# Designing a minibinder against arsenate reductase

The target is arsenate reductase from Neisseriales.

Target sequence: MRVQYYHNPACSKSRQGLATLQARGIEVELVSYLQQPPSVEELDRLLQRLGMDDPRQLMRQQEAEFKELGLAEASLSRAHLLAAMVAHPRLIERPIVVCGEQALVARPSERLAPWLDALFGASAA

Starting binder sequence: SSPELDRKMQEIIIQIVNLPVDDKKAKRRIKRQIRTAGFSPKQARDLLHWLEVVLRNKRRRRERRAREKKKKKHGGHKGKKKHHH

This is the structural model for those sequences.
Amino acid sequence: MRVQYYHNPACSKSRQGLATLQARGIEVELVSYLQQPPSVEELDRLLQRLGMDDPRQLMRQQEAEFKELGLAEASLSRAHLLAAMVAHPRLIERPIVVCGEQALVARPSERLAPWLDALFGASAA
Amino acid sequence: SSPELDRKMQEIIIQIVNLPVDDKKAKRRIKRQIRTAGFSPKQARDLLHWLEVVLRNKRRRRERRAREKKKKKHGGHKGKKKHHH
């Protein structure tokens, strides 16, 4: 069993999620999205797996850059919003766990364990 | 739209995100790219509008930070306890 994990080591929820995955013996491919931003195509697929129609749902809307870049404007296209996330990857909400066609934003961290149980079966009691 | 046009839009948006407020040459270059990339008239107008929105917001943020920096420097200097020998 292998997952991709969009990880920010400076984020406590990101560290908590990684520890949960590792404690369950799940193979983790770390995605260092701040250093190597995902492509627009990768973000588009990620939003589909997350069931998010509006890319803003995957953005950290409290970041000053969200307002500075005017990203709340309704006229902005999907392509525009995706490109902004590539250009400024700090906008991307984290952590994100991806397994096949399934994905989760693990915020709050308590969402992760039930999601893993549904995918891989419950941990041994 | 086409994959090539989407890639050009992405490249332009990255340039706008990173555009320094006072770089008039870069701003003119970006506007020329928007007008000549083959976007629809609506797409080009929306990008040009967004460019101005971003620059306005960047100027406002720079002004706020400069004002807050002066406030901290002035407040830290003003009327605290005297230094003793």
């Amino acid at each position: 069993m292998r997952v991709q994990y969009y990880h920010n080591p400076a984020c406590s929820k990101s560290r908590q999620g990684l520890a949960t995955l590792q404690a369950r013996g799940i193979e983790v491919e770390l995605v260092s999205y701040l250093q190597q931003p995902p492509s627009v195509e990768e973000l588009d697929r990620l939003l589909q797996r997350l069931g998010m129609d509006d890319p803003r749902q995957l953005m950290r809307q409290q970041e000053a850059e969200f307002k500075e870049l005017g990203l709340a404007e309704a006229s902005l296209s999907r392509a525009h919003l995706l490109a902004a996330m590539v250009a400024h990857p700090r906008l991307i909400e984290r952590p994100i766990v991806v397994c096949g066609e399934q994905a989760l934003v693990a915020r709050p961290s308590e969402r992760l364990a039930p999601w893993l149980d549904a995918l891989f079966g419950a941990s041994a009691a | 739209s086409s994959p090539e046009l989407d890639r050009k839009m992405q490249e332009i948006i990255i340039q706008i995100v990173n555009l320094p407020v006072d770089d008039k040459k870069a701003k003119r270059r970006i506007k020329r790219q928007i007008r000549t990339a083959g976007f629809s008239p609506k797409q080009a107008r929306d990008l040009l509008h967004w460019l101005e929105v971003v620059l306005r917001n960047k100027r406002r943020r720079r002004e706020r930070r400069a004002r807050e920096k002066k406030k901290k420097k002035h407040g830290g200097h003003k009327g605290k306890k005297k230094h003793h020998h």

Every structure and binding effect described here is computed, and none is measured.

## Helix 1 and the target's Ala87 and Val40

Round 1 changes the binder's valine 17 to glutamine, which likely makes it a much looser binder than the baseline, here the starting design. Val17 sits on helix 1 and rests against the target's Leu69 and Ala87. With glutamine, the binder has no reliable placement on the target, perhaps because a longer, polar side chain suits this nonpolar spot poorly. The change is dropped.

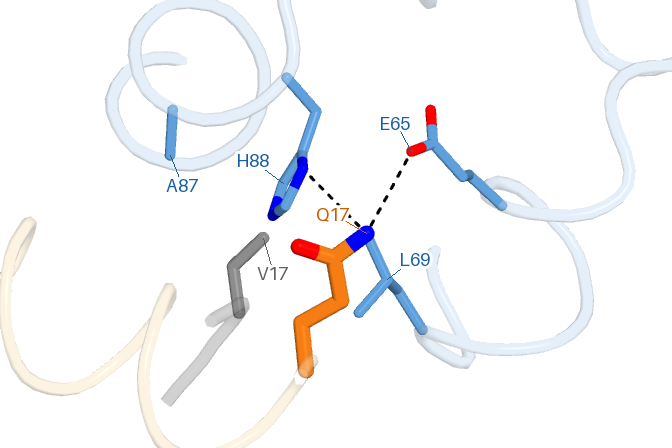
Valine 17 to glutamine near target Leu69 and Ala87, with the old side chain gray, the new one orange and target residues blue. In every panel, a dashed line is a polar contact in that particular model; only those that persist from model to model count as bonds in the text.

Round 2 combines glutamine 10 to tyrosine with lysine 58 to alanine, and this form is predicted to perform far worse than the baseline. Gln10, on helix 1, meets the target's Val40, while Lys58, on helix 3, lies against its Glu68. The variant's position is uncertain. A bulky ring at one site or a lost positive side chain at the other could be responsible, and neither change is kept.

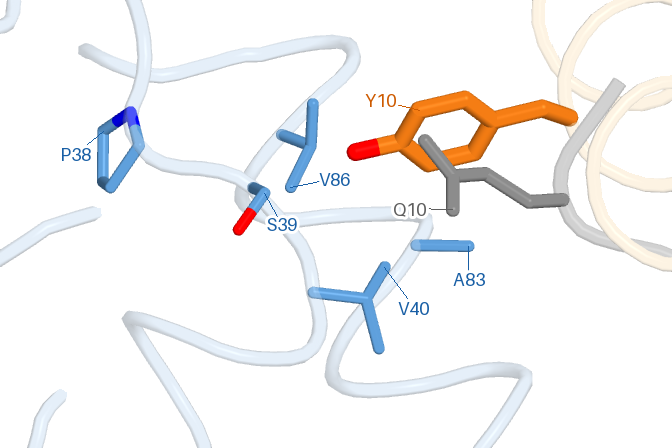
Glutamine 10 to tyrosine, with target Val40, Ala83 and Val86.

## Helix 3 and the target's surface from Glu65 to His80

Round 3 pairs tryptophan 50 to alanine with valine 53 to asparagine, and the modelled interface binds far worse. Trp50 hydrogen-bonds to the backbone of the target's Leu69 and covers its Leu76 and His80. Val53 only grazes target Glu68, Gly70 and Glu73. No dependable complex emerges. Losing the large ring is the natural suspect, though this pair alone cannot establish that. Both changes are discarded.

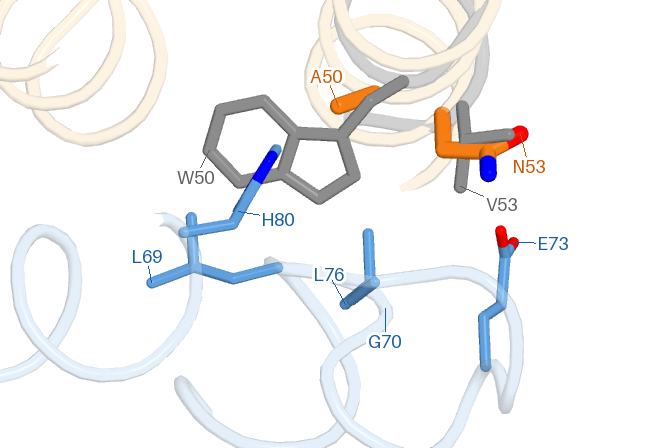
Tryptophan 50 to alanine and valine 53 to asparagine, laid onto the earlier pose near target Leu69, Leu76 and His80.

In round 4, tryptophan 50 to leucine alone seems strongly unfavorable to predicted binding. Leucine is hydrophobic, but it is smaller and has no ring NH to offer the backbone of target Leu69. The binder again lacks a clear placement, suggesting that nonpolar character is not enough here. Trp50 stays.

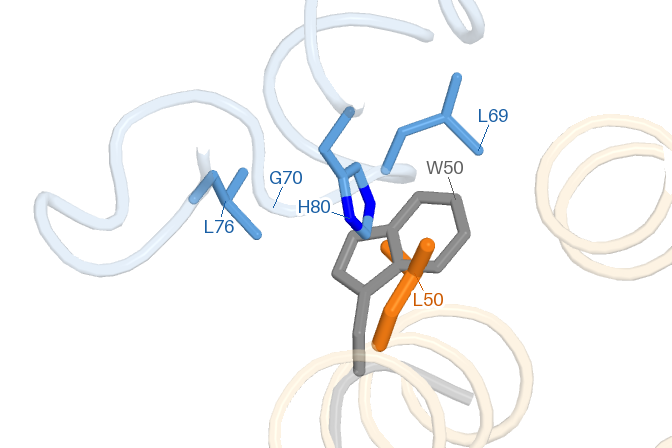
Tryptophan 50 to leucine, laid onto the earlier pose beside target Leu69, Leu76 and His80.

Round 5 tries arginine 61 to lysine, which the model suggests leaves affinity far lower than before. Arg61, on helix 3, forms salt bridges with both Glu65 and Glu68 of the target. Lysine lies against Glu68 and keeps only that bridge, and the binder's Lys58 loses its own contact with Glu68. The charge is unchanged, so arginine's advantage probably lies in its broad guanidinium group, which can engage two carboxylates. Arg61 is retained.

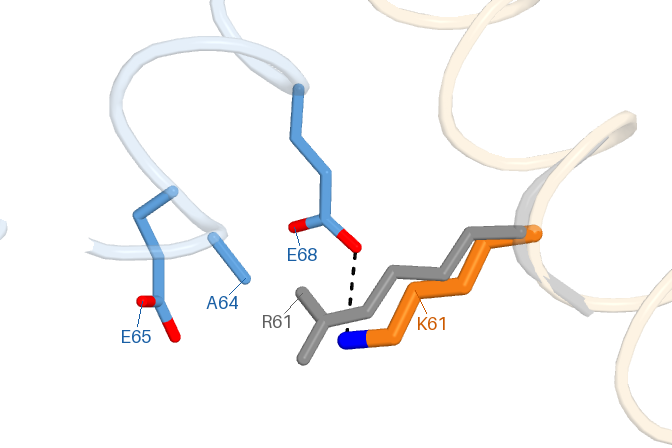
Arginine 61 to lysine, with target Glu65 and Glu68.

Round 6 makes two changes, valine 17 to isoleucine and valine 54 to glutamine, and predicted binding is severely impaired. Both valines touch the target's Leu69, from helices 1 and 3 respectively. The variant cannot be placed with confidence. Extra bulk at 17 or polarity at 54 might disturb this shared nonpolar contact, so the cause is open. Both valines remain.

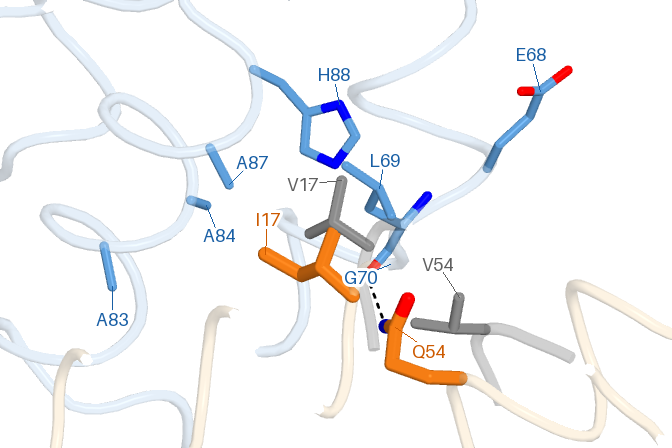
Valine 17 to isoleucine and valine 54 to glutamine, with target Glu68, Leu69 and Ala87.

Round 7, tryptophan 50 to phenylalanine, likely gives a much looser binder than the baseline. Phenylalanine keeps an aromatic ring but cannot donate the hydrogen bond to target Leu69, and it offers less surface to target Leu76 and His80. The complex is again unresolved. Taken with the alanine and leucine variants, this suggests a need for tryptophan's size, its NH or both. The baseline is unchanged.

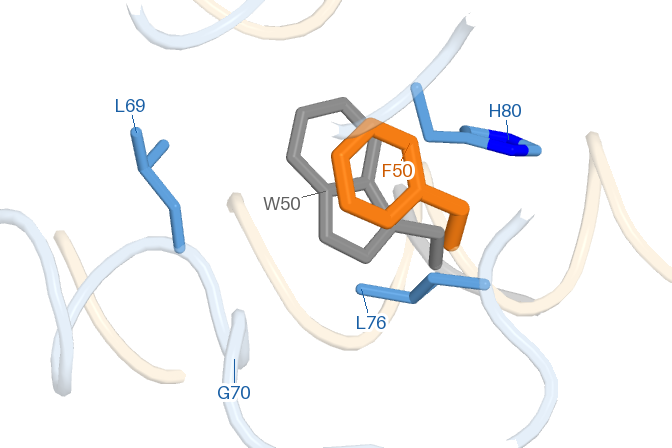
Tryptophan 50 to phenylalanine, with target Leu69, Leu76 and His80.

Round 8 joins aspartate 46 to threonine with leucine 47 to alanine, both on helix 3, and this form is predicted to perform far worse. Asp46 has no lasting contact, and threonine merely brushes the target's Ser75. Shortening Leu47 removes its contact with target His80. Elsewhere, the binder's Val17 gains target His88, but Arg61 loses its bridge to target Glu65. The losses may outweigh the gains, though neither change can be blamed alone. Both are set aside.

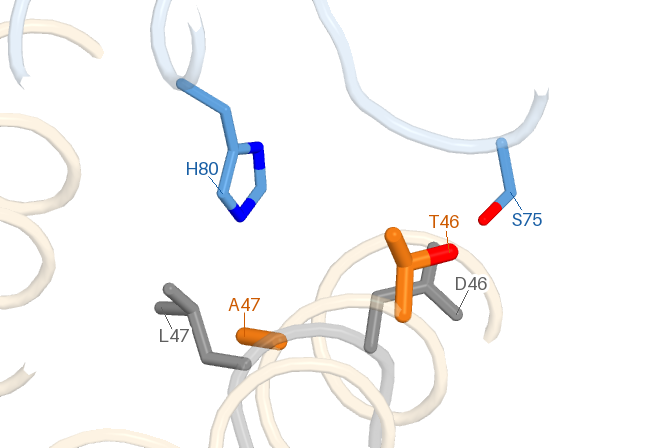
Aspartate 46 to threonine and leucine 47 to alanine, with target Ser75 and His80.

Round 9 tests aspartate 46 to threonine with asparagine 57 to glutamate, and the computed interface binds far worse. Asn57 lies against the target's Glu68 and hydrogen-bonds to the backbone of its Lys67 and Glu68. Glutamate cannot donate such bonds and brings negative charge toward an acidic residue. That could explain why no clear pose forms, although Thr46 may contribute. Neither is adopted.

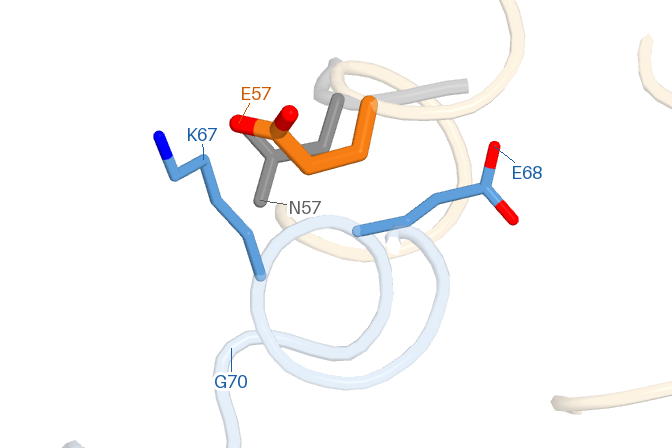
Asparagine 57 to glutamate, laid onto the earlier pose near target Lys67, Glu68 and Gly70.

In round 10, asparagine 57 to lysine seems strongly unfavorable to predicted binding. A positive charge might look well suited to target Glu68, yet the binder has no trustworthy placement. Since variants of either charge fare badly, the site probably favors a short, neutral amide that fits the target's backbone. Asn57 stays.

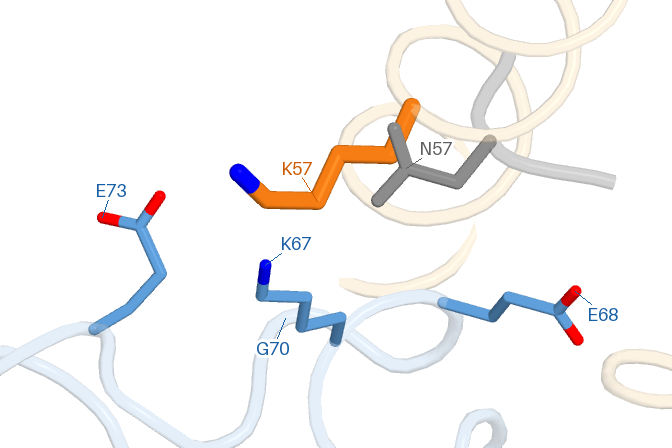
Asparagine 57 to lysine, with target Lys67, Glu68 and Glu73.

## The target's surface from Ser77 to Ala87

Round 11 combines methionine 9 to tyrosine with lysine 58 to glycine, and the model suggests affinity falls far below the baseline. Met9, on helix 1, only skims the target's His80. Glycine removes the side chain that meets target Glu68 and tends to destabilize helices. The variant's pose is uncertain, and the tyrosine's share in this is unknown. Both changes are dropped.

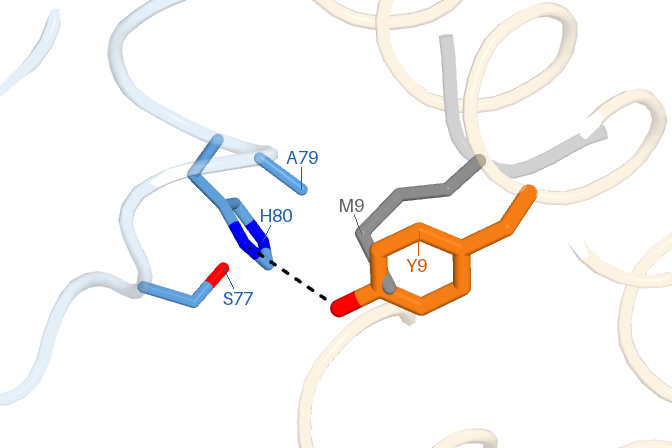
Methionine 9 to tyrosine, with target Ser77, Ala79 and His80.

Round 12 brings isoleucine 13 to glutamate and valine 17 to threonine, and predicted binding is greatly impaired. Ile13, on helix 1, sits against the target's His80 and Ala83, and Val17 against its Leu69 and Ala87. No convincing complex forms. Both changes put polar groups into hydrophobic contacts, where shedding water is likely costly. The baseline stands.

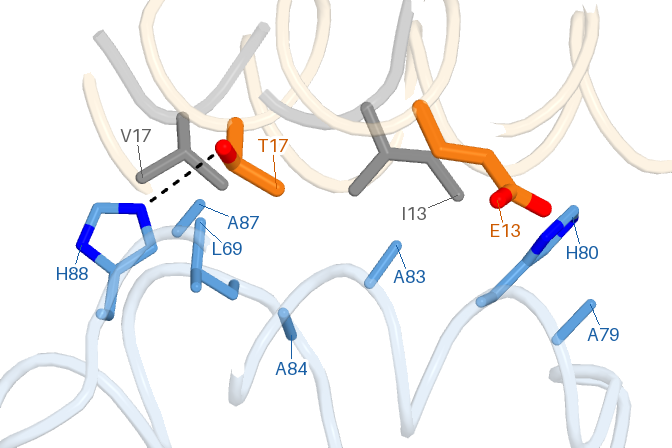
Isoleucine 13 to glutamate and valine 17 to threonine, with target Leu69, His80, Ala83 and Ala87.

Round 13, isoleucine 13 to threonine with lysine 58 to glutamine, likely makes a far looser binder. Threonine puts a hydroxyl at the contact with target His80 and Ala83, while glutamine removes a positive charge beside target Glu68. Either could explain the lack of a reliable pose. Each Lys58 variant so far includes a second change, so the lysine's importance is unproven. Neither change is kept.

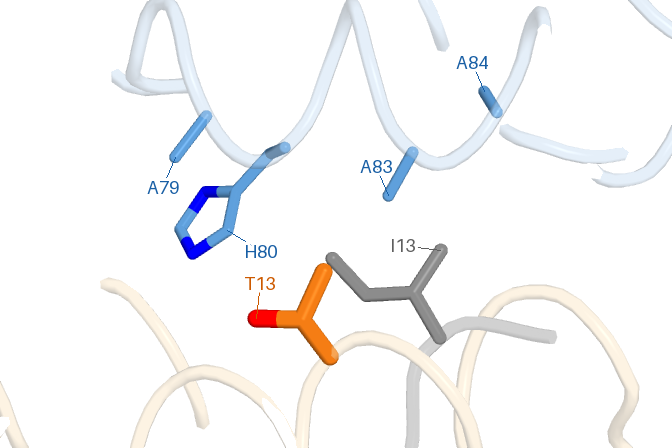
Isoleucine 13 to threonine, with target Ala79, His80 and Ala83.

Round 14 changes glutamine 43 to lysine, and this form is predicted to perform better than the baseline. Gln43, on helix 3, has no persistent contact, whereas lysine lightly touches Ser77 in a target loop. The binder's Met9 also comes to rest against target Ala79. A small shift in seating may be involved, but these contacts do not fully explain the gain. The Lys43 design becomes the baseline.

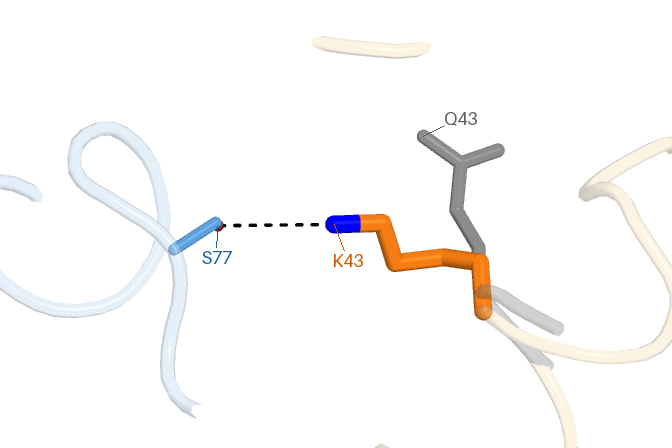
Glutamine 43 to lysine, with target Ser77.

Round 15 tries glutamine 10 to alanine, and the modelled interface binds worse. In this baseline, Gln10 lies against both Val40 and Ala83 of the target. Alanine hardly reaches either, and the binder's Met9 loses its contact with target Ala79. Together with the earlier tyrosine variant, this is consistent with a site that wants reach without a bulky ring. Gln10 is retained.

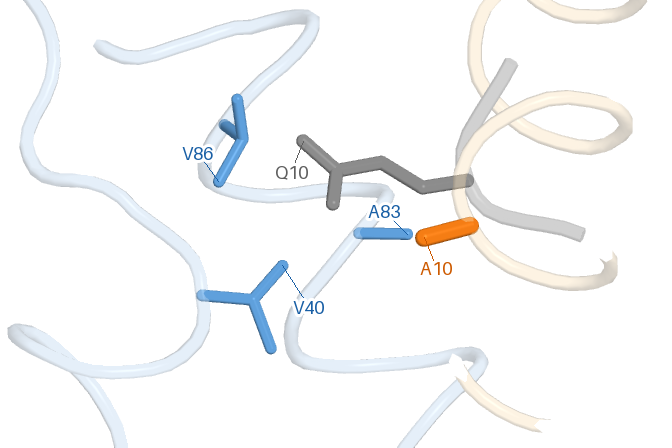
Glutamine 10 to alanine, with target Val40, Ala83 and Val86.

In round 16, methionine 9 to glutamate with isoleucine 13 to valine seems favorable to predicted binding. Position 9 trades its contact with target Ala79 for a hydrogen bond to target Ser77, whose hydroxyl is a natural partner for a carboxylate. Val13 still meets target His80 and Ala83 and, unlike the glutamate and threonine tried there, is nonpolar. The binder's Asp6 and Gln10 gain target Ala79, and its Ile14 gains target Ala83. Helix 1 may be settling closer, though the credit cannot be divided. Both changes enter the baseline.

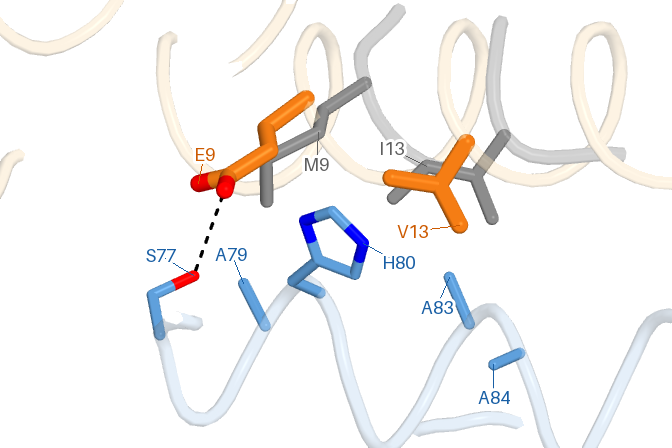
Methionine 9 to glutamate and isoleucine 13 to valine, with target Ser77, His80 and Ala83.

Round 17 pairs leucine 5 to threonine with asparagine 18 to phenylalanine, both on helix 1, and the model suggests affinity is higher than before. Position 5 makes no steady contact in either form. Asn18 only grazes the target's Ala87, while phenylalanine lies against it. The binder's Gln10 gains a hydrogen bond to the backbone of target Ala79, and Ile14 gives up target Ala83. The added nonpolar surface is a plausible cause, but it is not tested alone. Both changes are carried forward.

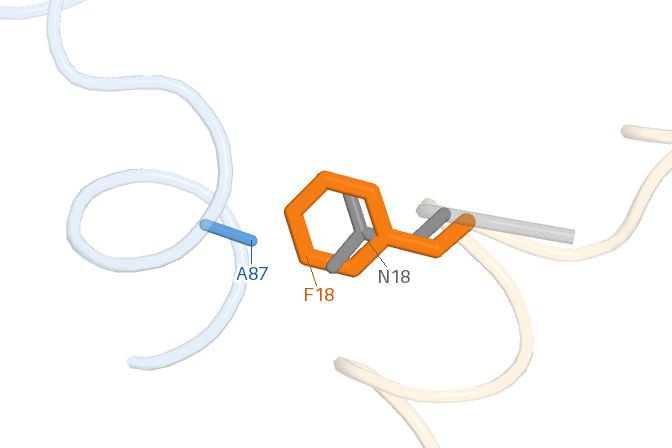
Asparagine 18 to phenylalanine, with target Ala87.

Round 18 makes glutamate 9 to lysine and isoleucine 14 to histidine, and predicted binding is severely impaired. Lysine reverses the charge of the group bonded to target Ser77, and histidine puts a polar ring where Ile14 meets target Ala87. The variant has no dependable placement, and either change might be the reason. Both are discarded.

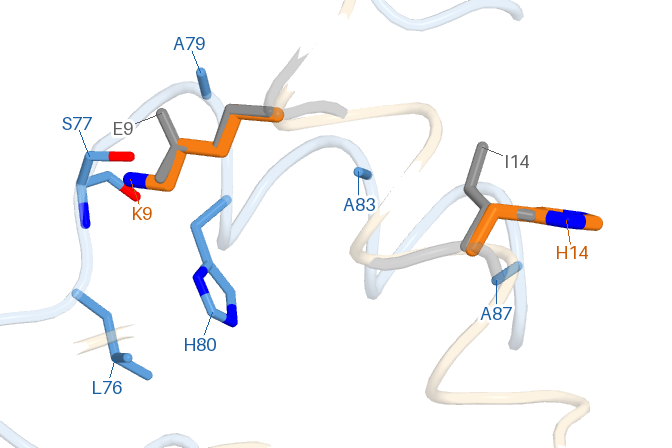
Glutamate 9 to lysine and isoleucine 14 to histidine, laid onto the earlier pose near target Ser77, Ala83 and Ala87.

## The whole interface

The best design is the one from round 17, carrying Thr5, Glu9, Val13, Phe18 and Lys43. It is predicted to bind far better than the starting design, and its interface is modelled with confidence.

Final binder sequence: SSPETDRKEQEIVIQIVFLPVDDKKAKRRIKRQIRTAGFSPKKARDLLHWLEVVLRNKRRRRERRAREKKKKKHGGHKGKKKHHH

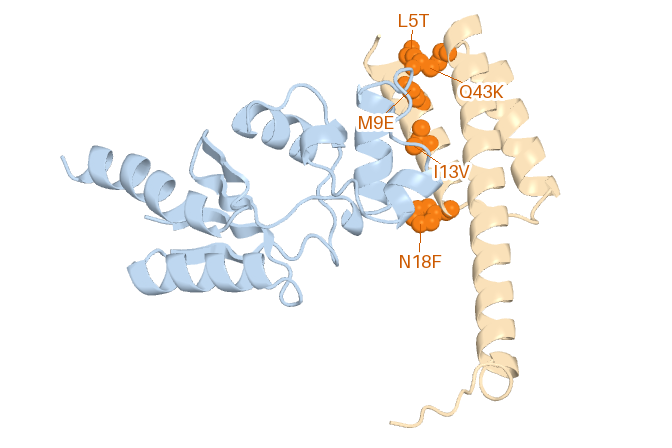
The final complex, with the target pale blue, the binder pale orange and the side chains that differ from the start as orange spheres.

On the binder's helix 3, the predictions favor tryptophan at 50, bonded to the backbone of target Leu69 and covering target Leu69, Leu76 and His80. They favor asparagine at 57 for the backbone of target Lys67 and Glu68, and arginine at 61 to bridge target Glu65 and Glu68. Lysine is preferred to glutamine at 43. Val54 and Lys58 also contact the target, though the evidence for keeping them comes only from paired changes.

On helix 1, the predictions favor a nonpolar face of Val13, Ile14, Val17 and Phe18 against the target's Leu69, His80, Ala83 and Ala87. Beside it, Gln10 reaches target Val40, Ala79 and Ala83, and Glu9 bonds to target Ser77. Of these, only positions 10 and 17 are tested singly.

The predictions argue against polar groups in that nonpolar face, a smaller residue at 50, a charge at 57 or a stub at 10. Even similar-looking swaps, such as lysine for Arg61 or phenylalanine for Trp50, are best avoided, since this target appears to want a particular shape and hydrogen-bond geometry at those positions.